# Fitting a nanobody to a helical face of a ComF family protein

A binder that approaches a mix of greasy and charged side chains has a chemical problem to solve. It must cover the hydrocarbon while leaving the charges either in water or next to suitable partners. The site here, on a bacterial ComF family protein, posed that problem with leucines, alanines and a phenylalanine lying among arginines and acidic residues, mostly on helices.

The target sequence, possibly one domain of the protein: MPVFDRTFAGFIYSQPTQGLIQRFKFHGDLAAGRLLSTRLAEELQHSIREWPECMLPVPLHWLRQWRRGFNQAELIARDVAHALALEYQNVLKRTRATQSQSELPARQRAGNVRGAFSLRSVDQLPSHVALVDDVMTTGTTLNECARVLKNSGVERVDVWVVARA

The starting binder, a nanobody of 120 residues: QVQLQESGGGLVQPGGSLRLSCAASGLTSDYYLRSWYRQAPGKERELVATTYGSSGLTQYADSVKGRFTISRDNAKNTVSLQMNSLKPEDTAVYYCNLIALESGSLNEYWGQGTQVTVSS

The two are predicted to dock like this:
Amino acid sequence: MPVFDRTFAGFIYSQPTQGLIQRFKFHGDLAAGRLLSTRLAEELQHSIREWPECMLPVPLHWLRQWRRGFNQAELIARDVAHALALEYQNVLKRTRATQSQSELPARQRAGNVRGAFSLRSVDQLPSHVALVDDVMTTGTTLNECARVLKNSGVERVDVWVVARA
Amino acid sequence: QVQLQESGGGLVQPGGSLRLSCAASGLTSDYYLRSWYRQAPGKERELVATTYGSSGLTQYADSVKGRFTISRDNAKNTVSLQMNSLKPEDTAVYYCNLIALESGSLNEYWGQGTQVTVSS
């Protein structure tokens, strides 16, 4: 049972959205990222009644970010925050490299991410935040991030993704 | 309904230049990507260049960076691909592609293709 509260998605994970996410994530196609983020922002504007105080992109491990050169969740968060006049903060970090979630059967994914996230030193987090990521499949990564946030005293954690399976 | 028409392909010598054009009709969305793909014989289709219609963001395949330039003429709903310093390995059918956000959905459209041949 996930500990995050509400999930909002711009798309169902299917073509052509799947291909655009791959272009953005693996080939640095910023134009694709902008289109995806625009749709997510539009969906949020129509669907949300209770707005979070800030957005928190799901981090990559530092080695993967070094190899890829960017975090796609952060770029989505930046574009959405600009479109909606919200702020985002990089308060989560990924402290343990884990196997790619796409490489594991769904039943094994929850154990793979346990203990993989922590908070950077911050004075205080708001009571309502939104996690931002590109794709939610099982929600295992997002649930671990939400657990870390709620253990620190955050009351409500929503999930904002470009696509969900 | 969106329709795409490519033009400008042809035969050119190595080191030469060509300019491809793609006109779009029926496009009503402000949110779309315009892209060029190419497919050489026996090869998989590959993305060459893309632009985001409202912001001018562009991306290029590594194999064409510095040689190819994608540009837009919004008044004519046309995108162009200026191809300089052409090499035999640029020989392919070039396809115009558009992905648009229409009524909450992404829709993808393709042109018919135009042949580019680089040969001495």

Residues are numbered sequentially along each chain, without an antibody numbering scheme. All structures and outcomes here are a computer model's informed guesses, and none was measured.

At the start, the binder's Leu33 in CDR1 lay against the target's Leu20, Ala31, Ala32 and Leu35. From CDR2, Tyr52 covered the target's Ala31, Arg34 and Leu35 and hydrogen-bonded to Thr38. From CDR3, Ile99, Leu101 and Leu106 reached the area around the target's Phe11 and Pro16. The binder's Tyr37 and Thr50 both hydrogen-bonded to the target's Arg23.

Each trial was an edit to the template, meaning the best design so far, and was judged against it.

## Trial 1: L57S

With L57S in CDR2, the model considered the nanobody less likely to bind. Leu57 had rested against the target's Ala31 and Arg34, whereas serine only grazed them. Arginine has a hydrocarbon stem beneath its charged tip, and the shorter, polar serine probably left that stem and the alanine less well covered. The template kept Leu57.

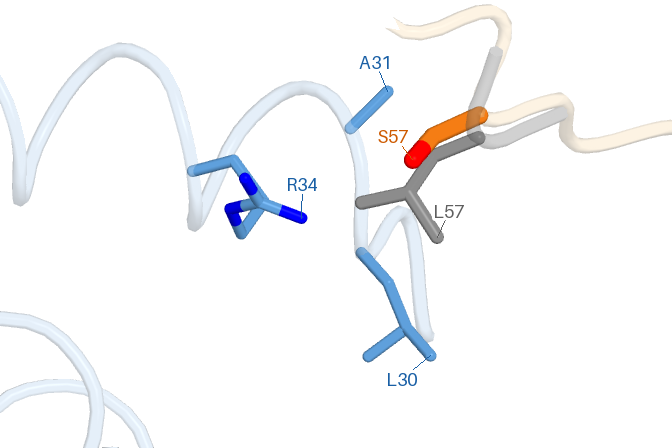
L57S near the target's Leu30, Ala31 and Arg34, with the old side chain in gray, the new one in orange and target residues in blue. Only one of the repeated predictions is pictured each time, with dashes for its possible hydrogen bonds; the text goes by what most predictions agree on, which may be fewer bonds.

## Trial 2: L106R

L106R in CDR3 made binding far less likely, by the model. Leu106 had nestled among the target's Phe11, Pro16, Thr17 and Leu35, but the arginine variant could not be placed reliably. A long, charged side chain was presumably a poor substitute in such nonpolar surroundings, and the edit was dropped.

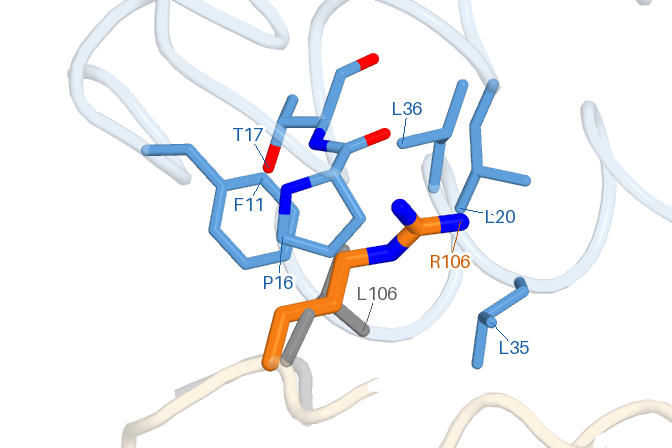
L106R, laid onto the template's pose, with the target's Phe11, Pro16, Thr17 and Leu35.

## Trial 3: T51N

The predicted chance of binding fell with T51N, so Thr51 stayed. Neither threonine nor asparagine at this CDR2 position kept up any contact with the target. The binder's Ser35 even gained a hydrogen bond to the target's Arg23, so the contacts did not explain the decline.

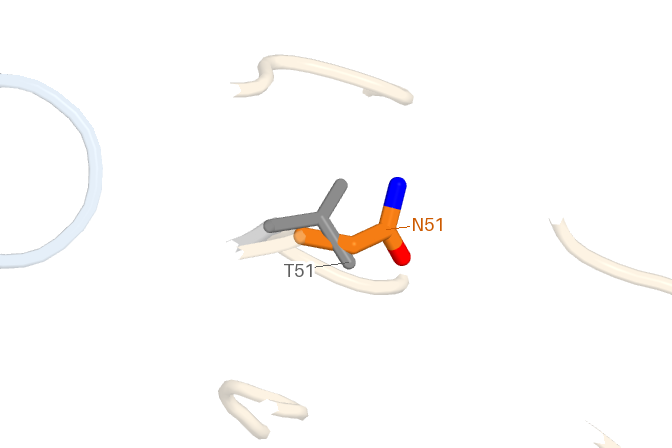
T51N, with no target residue close enough to be drawn.

## Trial 4: S35P

S35P in CDR1 left the design much less likely to bind in the model and was discarded. Ser35 had only brushed the target's Arg23, yet with proline there was no dependable arrangement of the complex. Proline restricts the backbone and lacks an amide hydrogen, so it may have distorted the strand that also carries the binder's Leu33 and Tyr37.

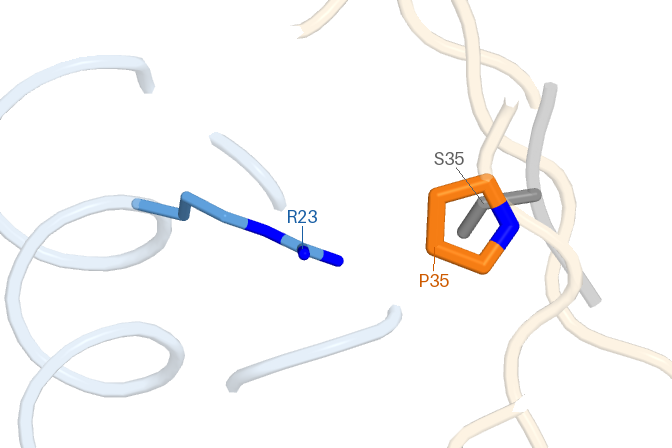
S35P beside the target's Arg23.

## Trial 5: L106I

The model rated L106I far less likely to bind. Leucine's contacts with the target's Phe11, Pro16, Thr17 and Leu35 gave way to an uncertain placement of the whole nanobody. Isoleucine is just as large and greasy but branches closer to the backbone, which suggested that shape mattered here. Leu106 remained.

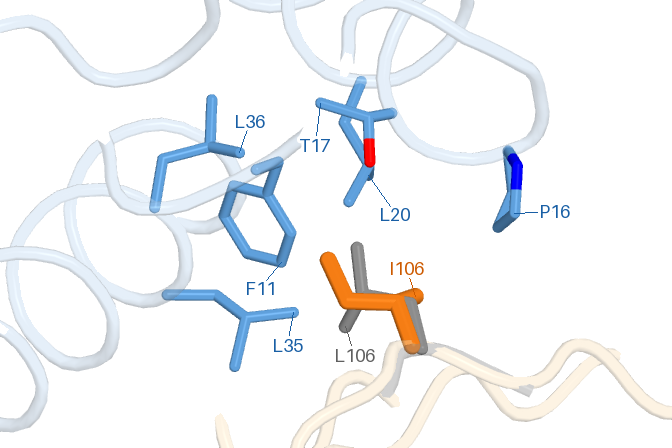
L106I among the target's Phe11, Pro16, Thr17 and Leu35.

## Trial 6: T50K

After T50K in CDR2, predicted binding became far less likely. Thr50 had hydrogen-bonded to the target's Arg23, and the lysine variant yielded no trustworthy complex. Threonine is compact and offers an oxygen to accept a bond from arginine. Lysine is longer, offers no such acceptor and brings a like charge, any of which could have hurt. The template was unchanged.

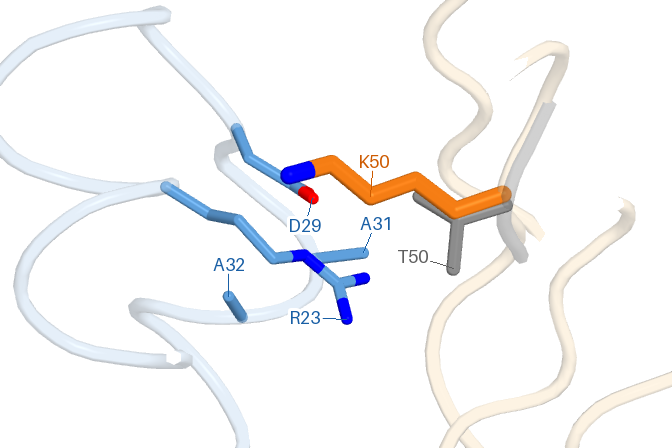
T50K, laid onto the template's pose, near the target's Arg23, Asp29, Ala31 and Ala32.

## Trial 7: L33S

L33S in CDR1 sharply lowered the modelled likelihood of binding and was set aside. Leu33 had spanned the target's Leu20, Ala31, Ala32 and Leu35, while with serine the model could not settle on a binding position. Small alanines beside larger leucines leave room for a partner's hydrocarbon, and serine probably supplied too little.

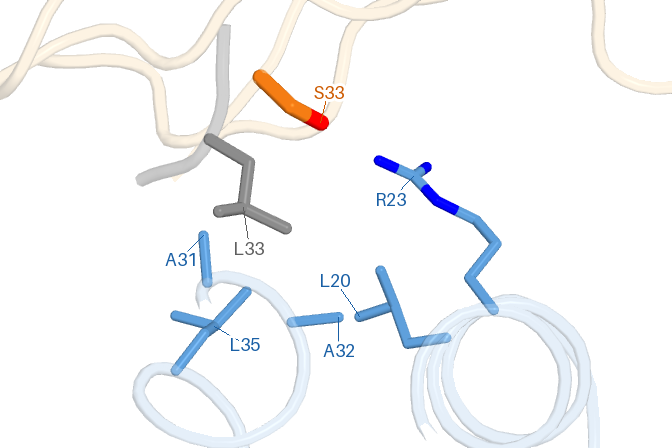
L33S facing the target's Leu20, Ala31, Ala32 and Leu35.

## Trial 8: L106H

With L106H, the nanobody was less likely to bind, by the model. Histidine held on to the target's Pro16 but lost Phe11, Thr17 and Leu35. The binder's Leu33 also parted from the target's Leu20, and its Leu47 from Arg23.

The binder's Tyr31 gained contact with the target's Arg39 and Glu42, including a hydrogen bond to the latter. That apparently did not compensate for a flat, polar ring's poorer fit, and the template retained leucine.

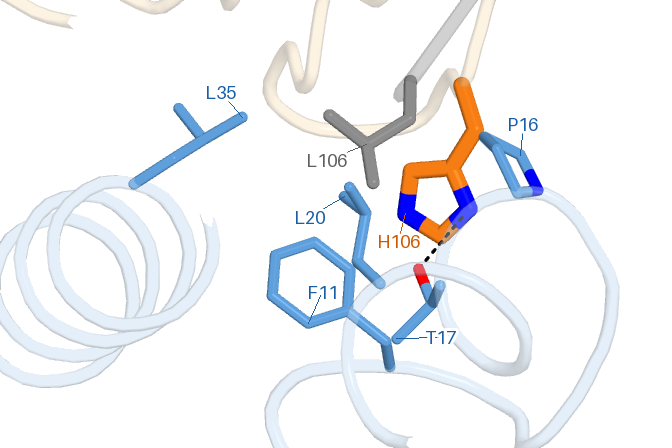
L106H with the target's Phe11, Pro16, Thr17 and Leu35.

## Trial 9: G104L

G104L in CDR3 produced a design that the model judged much less likely to bind. Gly104 had made only glancing contact with the target's Phe11 and Arg39, and the leucine variant had no reliable placement. The loop may have needed glycine's backbone freedom, or lacked room for a side chain. Gly104 was kept.

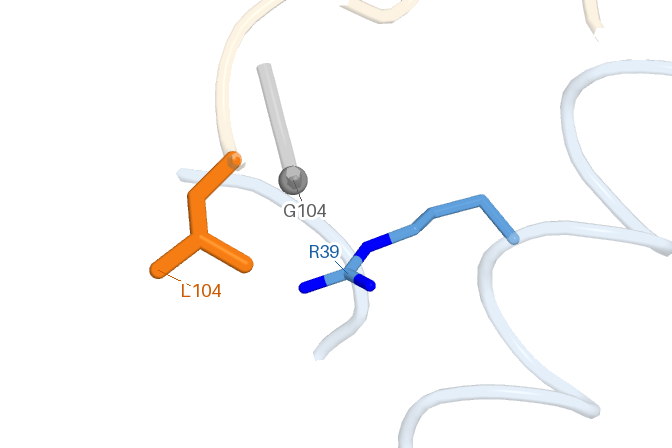
G104L near the target's Arg39.

## Trial 10: G53S

G53S in CDR2 made the nanobody far more likely to bind, according to the model. Neither glycine nor serine touched the target consistently, so the contacts offered no explanation. Serine is less flexible and might have steadied the loop beside the binder's Tyr52, though that was conjecture. The G53S design became the template.

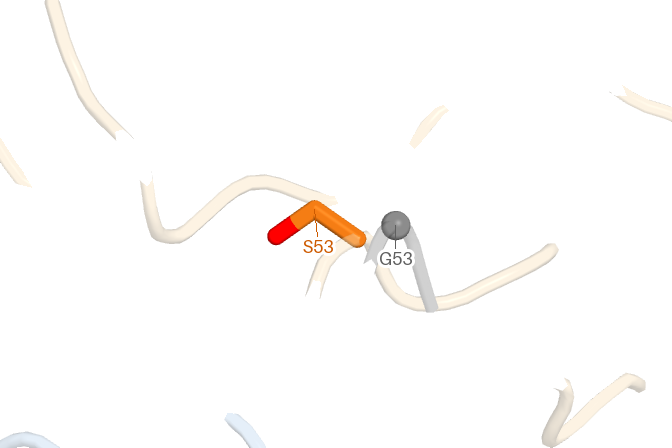
G53S, with no target residue near enough to be shown.

## Trial 11: S55D

Adding S55D in CDR2 raised the predicted likelihood of binding. Ser55 had scarcely reached the target's Arg34, whereas aspartate formed a salt bridge with it. The binder's Gln59 also came to rest against the target's Leu30.

The binder's Tyr52 and Leu57 already lay along Arg34, and a carboxylate plausibly completed the arrangement by pairing with its charge. The template now carried G53S/S55D.

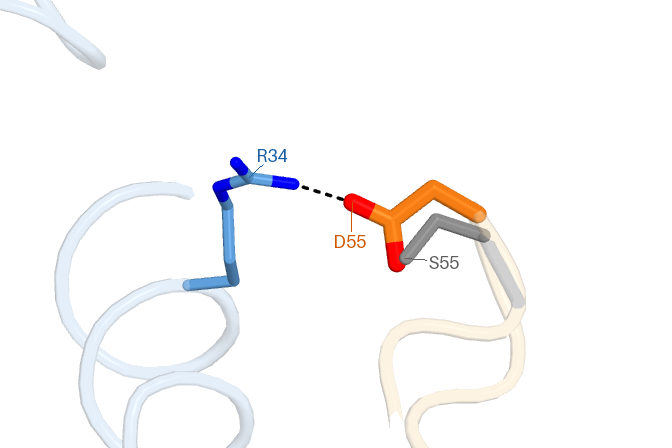
S55D beside the target's Arg34.

## Trial 12: L33R

By the model, L33R was far less likely to bind than the new template. Arginine still touched the target's Leu20, Ala31 and Ala32 and formed a salt bridge with Asp29. However, it lost Leu35 and put its positive charge near the target's Arg23, which lost its hydrogen bond to the binder's Thr50.

Elsewhere, the binder's Gln59 gained hydrogen bonds to the target backbone at Gly28 and Leu30, and its Ile99 picked up Leu35. The disruption seemed to outweigh all these gains, and Leu33 stayed.

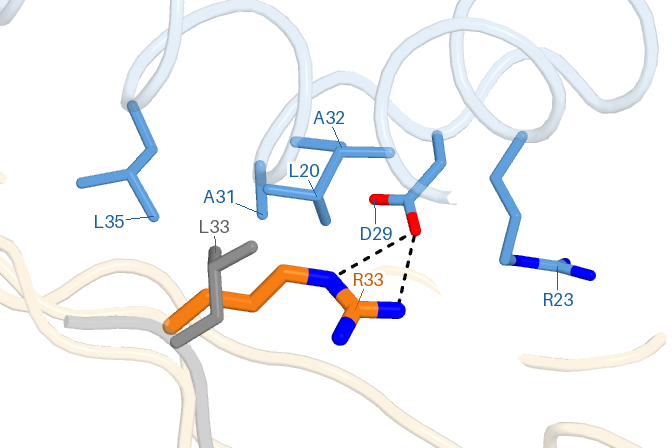
L33R among the target's Leu20, Arg23, Asp29, Ala31, Ala32 and Leu35.

## Trial 13: L106I

On the G53S/S55D template, L106I again made binding less likely in the model, though by a smaller margin. This time the complex could be interpreted: isoleucine kept the target's Phe11 and Pro16 but missed Thr17 and Leu35. The binder's Leu101 took up contact with Leu35 and Thr38, while its Leu33 lost the target's Leu20.

Like histidine, isoleucine covered only part of leucine's patch, which supported the idea that leucine's shape suited it. The edit was not kept.

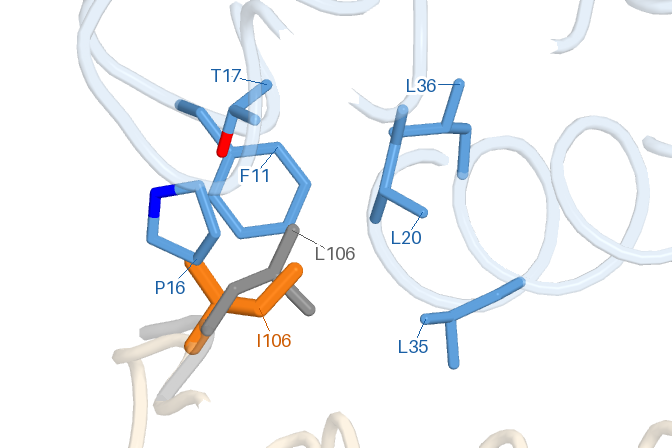
L106I on the G53S/S55D template, with the target's Phe11, Pro16, Thr17 and Leu35.

## Trial 14: L33Y

The modelled chance of binding dropped steeply with L33Y. Tyrosine retained the target's Leu20, Ala31 and Ala32 and reached Asp29 with a hydrogen bond, but lost Leu35. The binder's Thr50 switched its hydrogen bond from the target's Arg23 to Asp29, and its Gln59 left Leu30.

Both tyrosine and arginine had thus gained Asp29 while giving up direct contact with Leu35 and the bond between Thr50 and Arg23. Taken with serine, they suggested a need for a medium-sized nonpolar side chain, and the template kept its leucine.

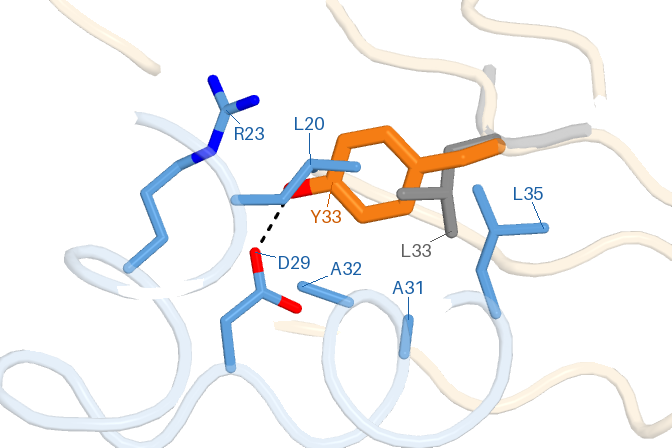
L33Y with the target's Leu20, Arg23, Asp29, Ala31, Ala32 and Leu35.

## Trial 15: T50L

T50L was predicted to be far less likely to bind and was not adopted. It removed the hydroxyl that had bonded to the target's Arg23, and the model could no longer position the nanobody with confidence. Since leucine is neutral, charge repulsion could not be the whole story at this position. The missing hydroxyl or the extra bulk could account for both lysine and leucine.

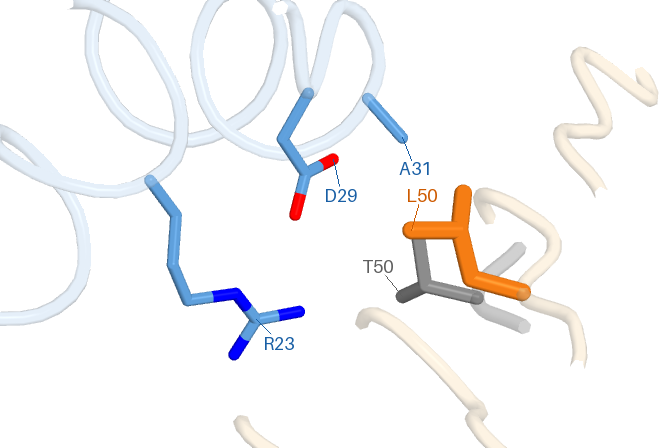
T50L near the target's Arg23, Asp29 and Ala31.

## Trial 16: T50F

With T50F, the model found binding much less likely, and Thr50 remained. Threonine's hydrogen bond to the target's Arg23 was again forfeited, with no credible complex to inspect. Aromatic rings can stack against arginine, but there was no sign of a benefit here. Every replacement had both added bulk and removed the hydroxyl, so the two causes could not be separated.

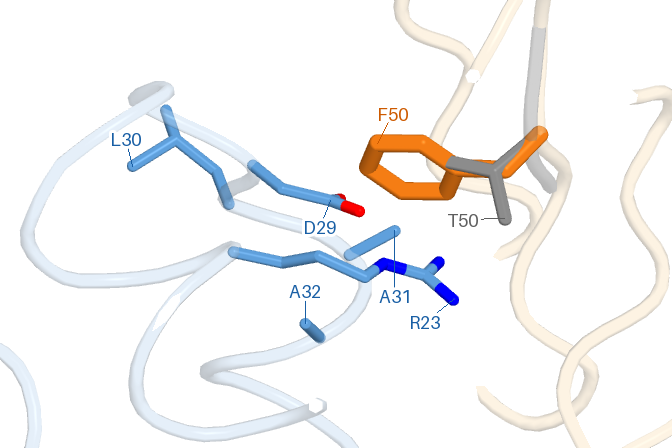
T50F, laid onto the template's pose, near the target's Arg23, Asp29, Leu30, Ala31 and Ala32.

## The final design

The best design overall carried G53S/S55D. It had a confidently predicted interface and was, by the model, far more likely to bind than the starting nanobody.

Its sequence: QVQLQESGGGLVQPGGSLRLSCAASGLTSDYYLRSWYRQAPGKERELVATTYSSDGLTQYADSVKGRFTISRDNAKNTVSLQMNSLKPEDTAVYYCNLIALESGSLNEYWGQGTQVTVSS

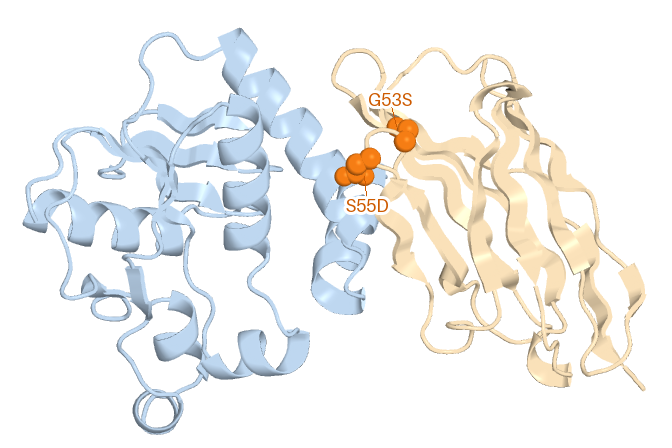
The final complex, with the target in pale blue, the binder in pale orange and the side chains changed by G53S/S55D as orange spheres.

## What this target wants from a binder

The predictions favored leucine at binder positions 33 and 106, the first covering the target's Leu20, Ala31, Ala32 and Leu35, and the second its Phe11, Pro16, Thr17 and Leu35. Every replacement tried fared worse, even isoleucine at 106, and new polar contacts did not rescue them.

At the target's Arg23, they favored the small, hydroxyl-bearing Thr50, which shared the hydrogen bonding with the binder's Tyr37. At the target's Arg34, they favored nonpolar cover from Leu57 and a negative charge from Asp55. The binder's Tyr31, Tyr37, Leu47, Tyr52, Gln59, Ile99, Leu101 and Glu108 also contributed contacts, but were never varied.

Binder positions with little or no contact mattered too: the model preferred serine at 35 and 53, threonine at 51 and glycine at 104. Its predictions argued against proline at 35, added bulk at 50 or 104, serine at 57, and polar or charged side chains in place of the leucines at 33 and 106.